Nanobody substitutions against a Ferrovum dehydratase

The target is 4a-hydroxytetrahydrobiopterin dehydratase from an unclassified Ferrovum.

Target sequence: MTQLLPLTDQDIAQALSQTLNNWSYVSQRLIRKWHTKNWLESMAVVNQISIIAEKEQHHPNLTIKYSEVIVELYTHDINAITRLDVILADAIEKDIQGIIN

Starting nanobody, numbered sequentially along the chain: QVQLQESGGGLVQPGGSLRLSCAASGSISSDDVYGWYRQTPGNQRELVATIDDEGSTLYADSLKGRFTISRENAENTVYLQMNSLKPEDTAIYYCKYSDLDDPEDIYNYWGQGTQVTVSS

Structure prediction before any mutation:
Amino acid sequence: MTQLLPLTDQDIAQALSQTLNNWSYVSQRLIRKWHTKNWLESMAVVNQISIIAEKEQHHPNLTIKYSEVIVELYTHDINAITRLDVILADAIEKDIQGIIN
Amino acid sequence: QVQLQESGGGLVQPGGSLRLSCAASGSISSDDVYGWYRQTPGNQRELVATIDDEGSTLYADSLKGRFTISRENAENTVYLQMNSLKPEDTAIYYCKYSDLDDPEDIYNYWGQGTQVTVSS
Repeated sequence: MTQLLPLTDQDIAQALSQTLNNWSYVSQRLIRKWHTKNWLESMAVVNQISIIAEKEQHHPNLTIKYSEVIVELYTHDINAITRLDVILADAIEKDIQGIIN
Repeated sequence: QVQLQESGGGLVQPGGSLRLSCAASGSISSDDVYGWYRQTPGNQRELVATIDDEGSTLYADSLKGRFTISRENAENTVYLQMNSLKPEDTAIYYCKYSDLDDPEDIYNYWGQGTQVTVSS
């Protein structure tokens, strides 16, 4: 079993410099928000995130609203950000950027 | 909408100091995050520092101790104090504003950048 370790501030800053520069670090969480046109687009985004999360075997907290989707990532078992959160965030950002206009 | 205006860049000798400012105006919320990024030609932007609405900060490791981010909420302004500047700090510095509560079309806002040049 792979041991889950909290990322250092340096690790998180590096992630935010690269593909995650549209994500925010707030209260030991990675946060991303997308504006959507309507409920159906919000559901489409969430469904795609759900597919990615199952593939990565790591799952975010999601908030779905009529015109926005909010993704919050951390590793619940240790209450910290781990490499699993960064890997999932990166996969989500790459895939959802192609869907949202 | 949010507008960001950076200032304070310029030419400085190695070992010198600069203070960058970024004033935000428009639809400013209370649940927000400011950041500073920098970019050299041919490279990706890199994070310098972030500061959230509670004052909690994150710094790139190589810059910790030389650079300090701070914010003045009454003026919707974020600052970057840069000390002990080195030629490798030469870059365009960008302000970033992220609104976690705003239901508007754009979540992340970027400034136009201010040039910092540290002569060798």

All structures and all effects on binding described here are computed predictions, not measurements.

1. Suppose D102S is introduced into the binder's CDR3. What happens to binding? Result: Predicted binding increases. Position 102 hydrogen-bonds to target K33 through its backbone, so serine keeps the bond while shedding a negative charge. Elsewhere, binder D52 gains a hydrogen bond to the backbone of target S27, and binder W110 loses contact with target N21. The unchanged local bond does not explain the gain. This variant becomes the parent, the design on which further substitutions are made.

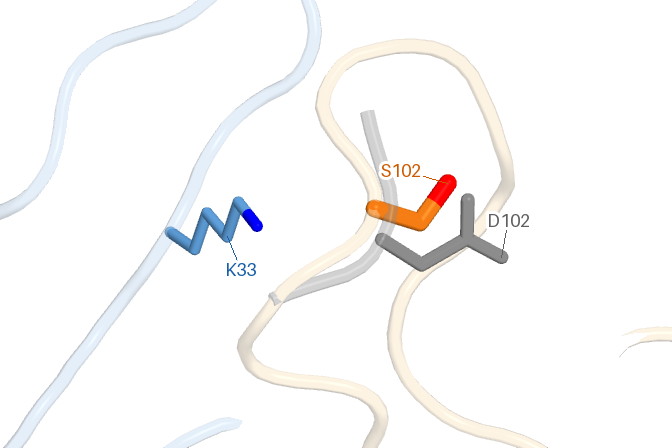
D102S beside target K33, with the old side chain gray, the new one orange and the target blue. Here and below, any dashes link polar atoms that lie close in one sampled model; the discussion ignores those that don't recur across predictions.

2. Does L58R/Y59W, in CDR2, improve affinity for the target? Result: No, predicted affinity drops sharply. In the parent, L58 rests against target D9, I12 and Y25, while Y59 only grazes target D9 and A13. The variant cannot be placed reliably on the target. A charged arginine may suit this partly hydrophobic patch poorly, but the bulkier tryptophan could also be responsible.

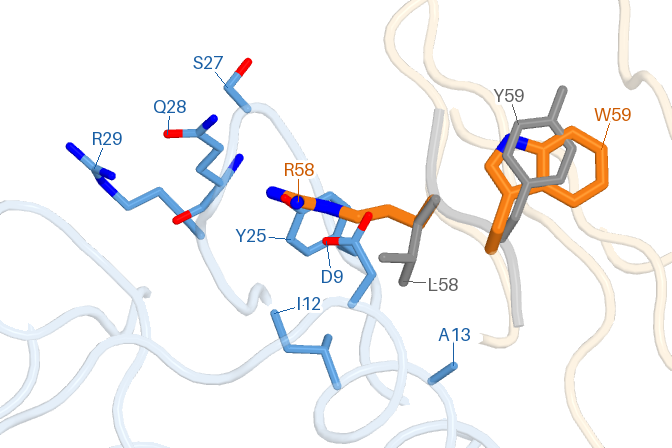
L58R/Y59W laid onto the parent's pose, near target D9, I12, A13 and Y25.

3. What is the expected outcome of L58V/P103V? Result: Probably much weaker binding, with no dependable model of the complex. Valine keeps CDR2 position 58 hydrophobic, but may be too short to reach across target D9, I12 and Y25. Binder P103 has only marginal contact with target K33, H35 and E68, though its ring could help shape CDR3. The two effects cannot be separated.

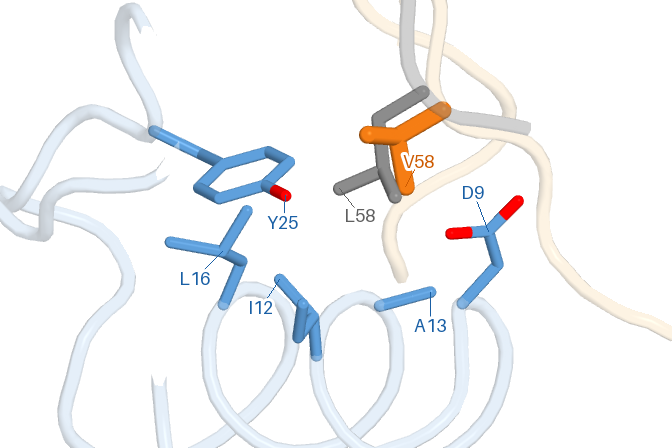
L58V among target D9, I12, A13, L16 and Y25.

4. Would D99S/D105P, in CDR3, compromise the binder's hold? Result: Unlikely; the hold is predicted to tighten. The parent's D105 only brushes target H35, whereas proline packs against it, plausibly because its nonpolar ring suits the face of the histidine. Position 99 stays at the fringe of target K33. Either the new packing or the removal of two negative charges could help, so neither substitution takes sole credit. Both are carried forward.

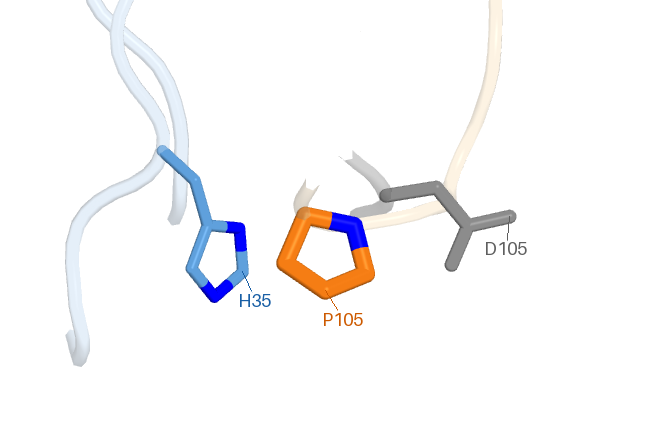
D105P beside target H35.

5. What does N108R do to the interaction? Result: It greatly loosens the modelled interaction. In the parent's CDR3, N108 lies against target N22 and hydrogen-bonds to its backbone. With arginine, no convincing bound arrangement emerges. A compact, neutral amide suits a close backbone contact, and the likely difficulty is arginine's extra length, its positive charge, or both.

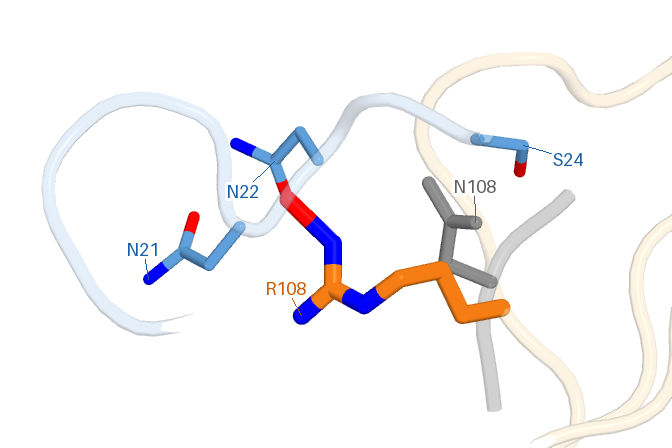
N108R near target N21, N22 and S24.

6. Does S56A/S98K give better affinity than the parent has? Result: No, far poorer predicted affinity. S56 in CDR2 scarcely meets target S27, while S98 in CDR3 hydrogen-bonds to target S24. The variant's position is too uncertain to assign new contacts. A long lysine may not fit where a small hydroxyl makes that bond, although a cost from the alanine cannot be excluded.

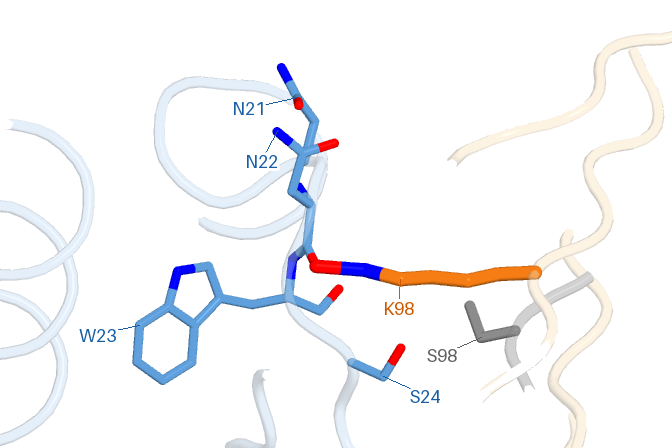
S98K near target N21, N22, W23 and S24.

7. If Y107W/N108Q is introduced into CDR3, what happens to binding? Result: Predicted binding increases. Binder Y107 lies along target K33, W34 and H35; tryptophan instead covers target S24, R32 and K33 and hydrogen-bonds to the K33 backbone. Binder Q108 stays against target N22 but trades the bond to its backbone for one to target S24. Binder S99 also gains a backbone hydrogen bond to target K33. The indole offers both a broad surface and a hydrogen-bond donor, which may suit these strands, but the gain belongs to the pair. Both enter the parent.

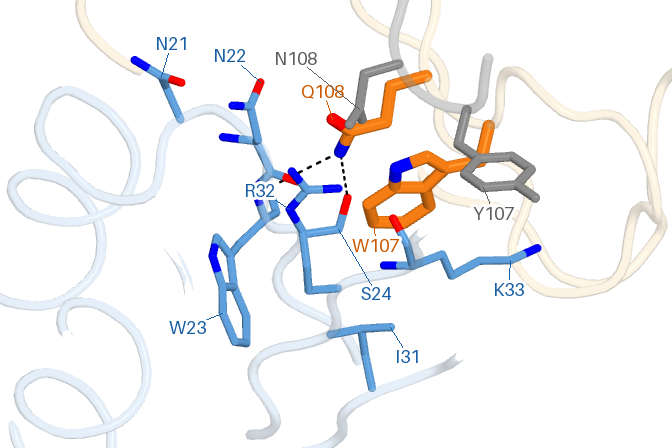
Y107W/N108Q with target N22, S24, R32 and K33.

8. Does L58W/K96G improve the binder's affinity? Result: No, computed affinity falls steeply, and no reliable complex is found. K96 in CDR3 hydrogen-bonds to the backbones of target N21 and W23, a natural role for an amino group facing carbonyl oxygens. Glycine removes that side chain, while tryptophan may crowd the place where binder L58 meets target D9, I12 and Y25. Either could account for the loss.

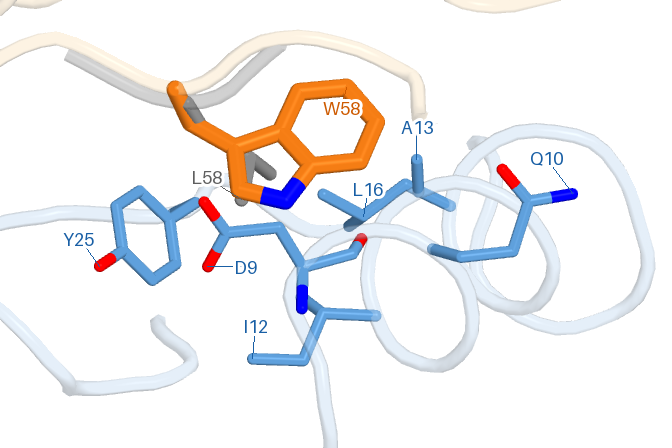
L58W laid onto the parent's pose, near target D9, I12, A13 and Y25.

9. What outcome is expected from V33W/K96L? Result: Probably greatly diminished binding, with no clear placement on the target. Leucine's side chain cannot make the hydrogen bonds that binder K96 donates to the backbones of target N21 and W23. In CDR1, V33 just skims target Y25 and V26, and tryptophan may need more room than is available. The cost of losing the lysine is again mixed with that of a second substitution.

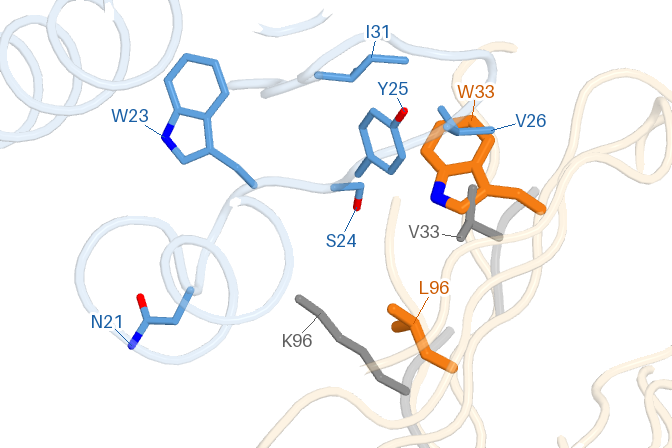
V33W/K96L with target N21, W23, Y25 and V26.

10. Would E54Q/L100F compromise the hold on the target? Result: Yes, the hold is predicted to weaken. In CDR3, phenylalanine extends the packing of position 100 from target V26 to S24 and I31 as well, and keeps its backbone bond to target K33. Neighbouring binder S99, however, loses its own bond to K33. CDR2 position 54 remains in glancing contact with target S27. The ring may disturb the loop, or the lost charge may matter; wider contact does not guarantee improvement.

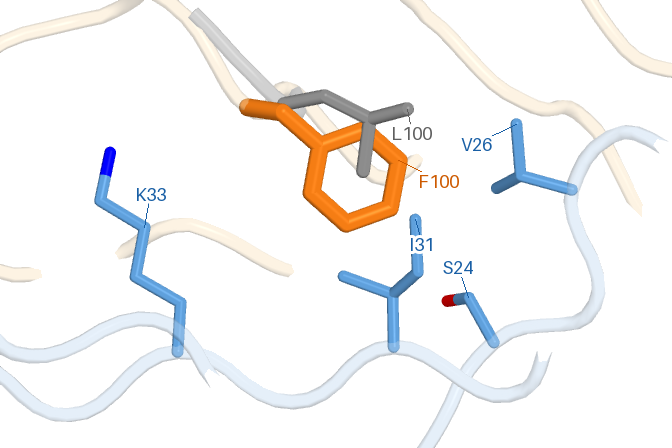
L100F among target S24, V26, I31 and K33.

11. What does V33T, in CDR1, do to the interaction? Result: Nothing notable; the predicted interaction holds. Threonine has nearly the shape of valine and makes the same faint contact with target Y25 and V26, which probably explains the tolerance. Binder L100 shifts from target V26 to I31, while binder D52 and S99 lose hydrogen bonds to target S27 and K33, respectively, with no clear net effect. The parent keeps valine.

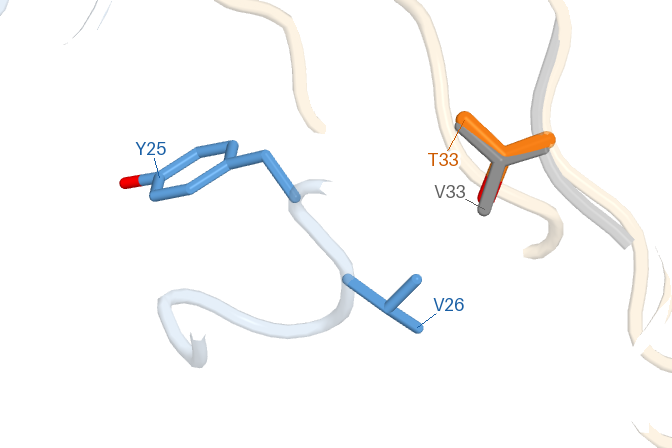
V33T beside target Y25 and V26.

12. Does L58W alone give better affinity than the parent has? Result: No, predicted affinity is far poorer. Leucine's packing against target D9, I12 and Y25 gives way to a complex that cannot be modelled with confidence. Tryptophan is also hydrophobic, so size or shape is the likely problem at this junction of helix and strand. L58W could thus explain variant 8 by itself, leaving the effect of K96G unknown.

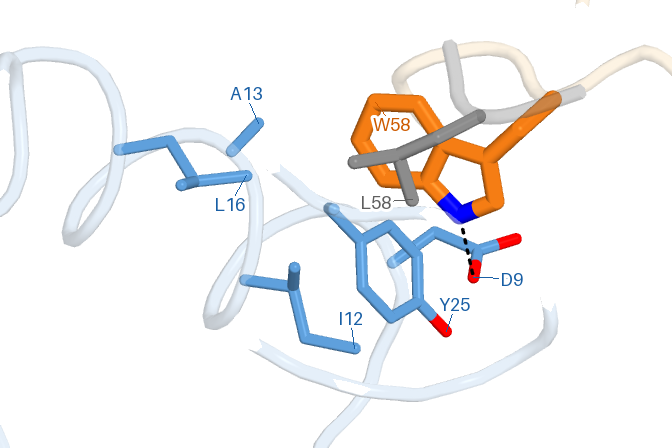
L58W among target D9, I12, A13, L16 and Y25.

13. Suppose the binder receives L58M/P105Q. What happens to binding? Result: Predicted binding decreases sharply, leaving no trustworthy bound structure. Methionine is close to leucine in size but unbranched and more flexible, so it may sit less snugly on target D9, I12 and Y25. Glutamine replaces the proline ring that rests on target H35 and may also loosen CDR3. Either substitution could be the cause.

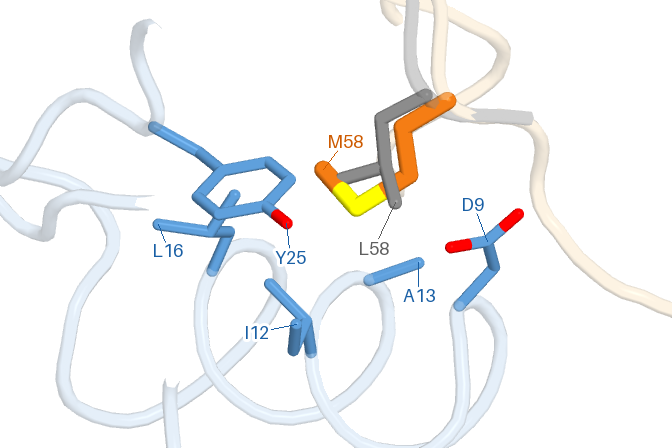
L58M among target D9, I12, A13, L16 and Y25.

14. Can S56N/I106E improve affinity for the target? Result: No, predicted affinity is steady. CDR2 position 56 goes from grazing target Y25 and S27 to grazing only S27, and CDR3 position 106 has no lasting target contact with either side chain. Binder D52 loses a hydrogen bond to target S27. Both substituted sites are peripheral, which may be why the pair is tolerated. The parent is unchanged.

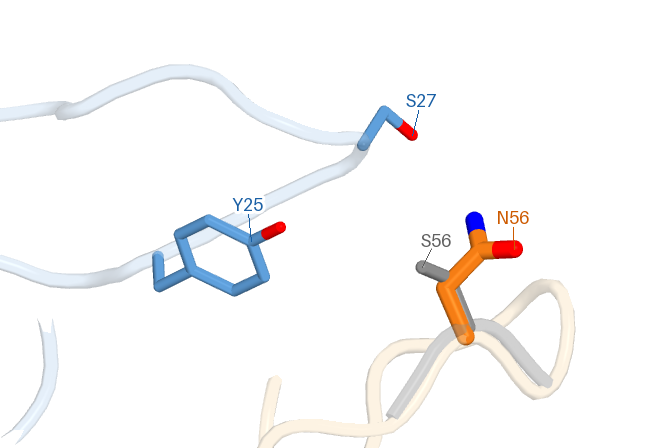
S56N beside target Y25 and S27.

15. What is the expected outcome of D52M/P105S? Result: Probably a large loss of binding, with the binder's placement unresolved. D52 in CDR2 hydrogen-bonds to both the backbone and the side chain of target S27, a role methionine is poorly equipped to fill. Serine removes the proline that meets target H35. Since a polar contact and a packing contact change together, neither can be singled out.

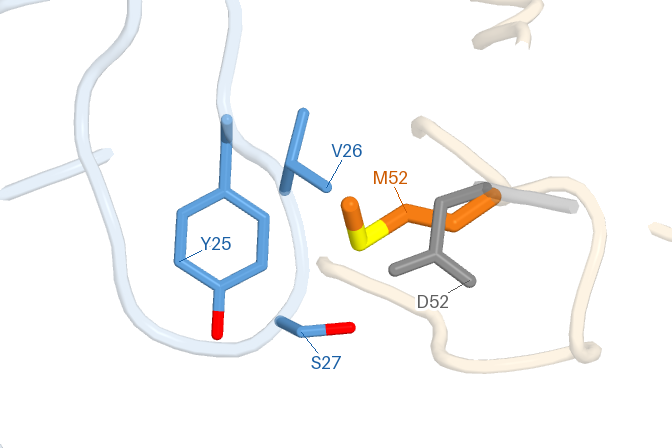
D52M laid onto the parent's pose, near target Y25, V26 and S27.

16. Would L58D/L100P compromise the binder's hold? Result: Yes, severely, according to the prediction, which finds no credible complex. Aspartate would put a negative charge beside target D9 and take hydrophobic cover from target I12 and Y25. Binder L100 rests on target V26 and bonds through its backbone to target K33; proline, with a restricted backbone and no amide hydrogen, could upset that arrangement. Both may contribute.

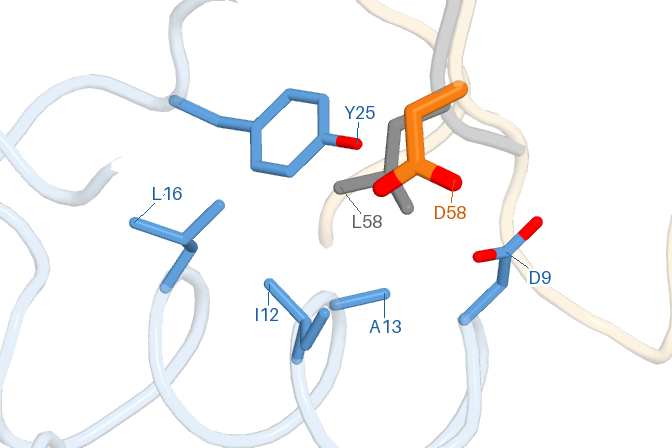
L58D laid onto the parent's pose, near target D9, I12 and Y25.

17. What does S98D/I106E, in CDR3, do to the interaction? Result: It tightens the predicted interaction. Aspartate keeps position 98's hydrogen bond to target S24 and adds packing against it, while position 106 still has no steady contact. Binder Q108 loses its bond to target S24, and framework Q44 loses contact with target Q18. The neutral outcome of variant 14, which also contains I106E, hints that the aspartate matters more, but neither substitution is tested alone. Both are kept.

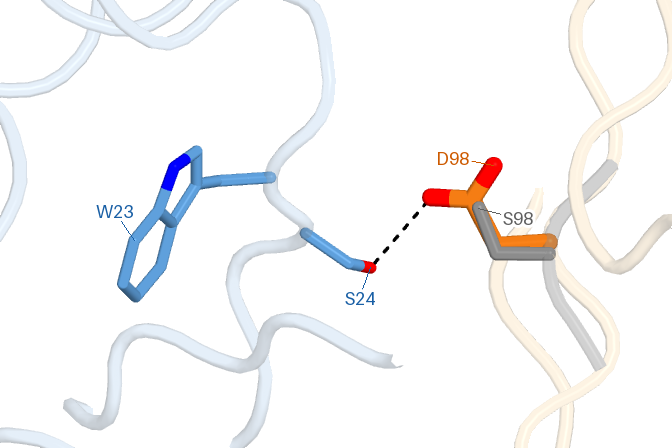
S98D beside target W23 and S24.

Variant 17 is the best design overall. It carries S98D/D99S/D102S/D105P/I106E/Y107W/N108Q, all in CDR3, has a confidently modelled interface, and is predicted to bind far better than the starting nanobody.

Final sequence: QVQLQESGGGLVQPGGSLRLSCAASGSISSDDVYGWYRQTPGNQRELVATIDDEGSTLYADSLKGRFTISRENAENTVYLQMNSLKPEDTAIYYCKYDSLDSPEPEWQYWGQGTQVTVSS

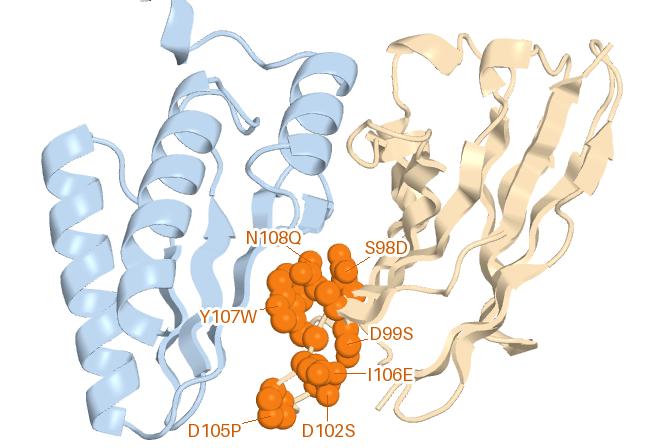
The final complex, with the target pale blue, the binder pale orange and side chains that differ from the start as orange spheres.

The predictions favor a binder that covers the target's first helix with medium-sized hydrophobic side chains and meets the adjoining loops and strands with hydrogen bonds. Framework L47 lies on target A13 and L16, framework D61 on target Q10, and CDR2 L58 on target D9, I12 and Y25. Leucine is the choice to keep at 58: every variant replacing it fares far worse, although only tryptophan is tested alone.

For the polar contacts, the predictions favor binder D52 at target S27, K96 at the backbone of target N21, a short acceptor such as D98 at target S24, and a neutral amide at 108 against target N22. The backbones of binder S99, L100 and S102 bond to target K33. Around them, binder L100 covers target V26, P105 rests on target H35, and W107 spans target S24, R32 and K33.

Binder positions 33, 56 and 106 tolerate the polar replacements T, N and E, respectively. The clearest substitutions to avoid are L58W and N108R. On the weaker evidence of paired substitutions, the predictions also disfavor tryptophan at 33, lysine at 98, phenylalanine or proline at 100, and the removal of D52, K96 or P105.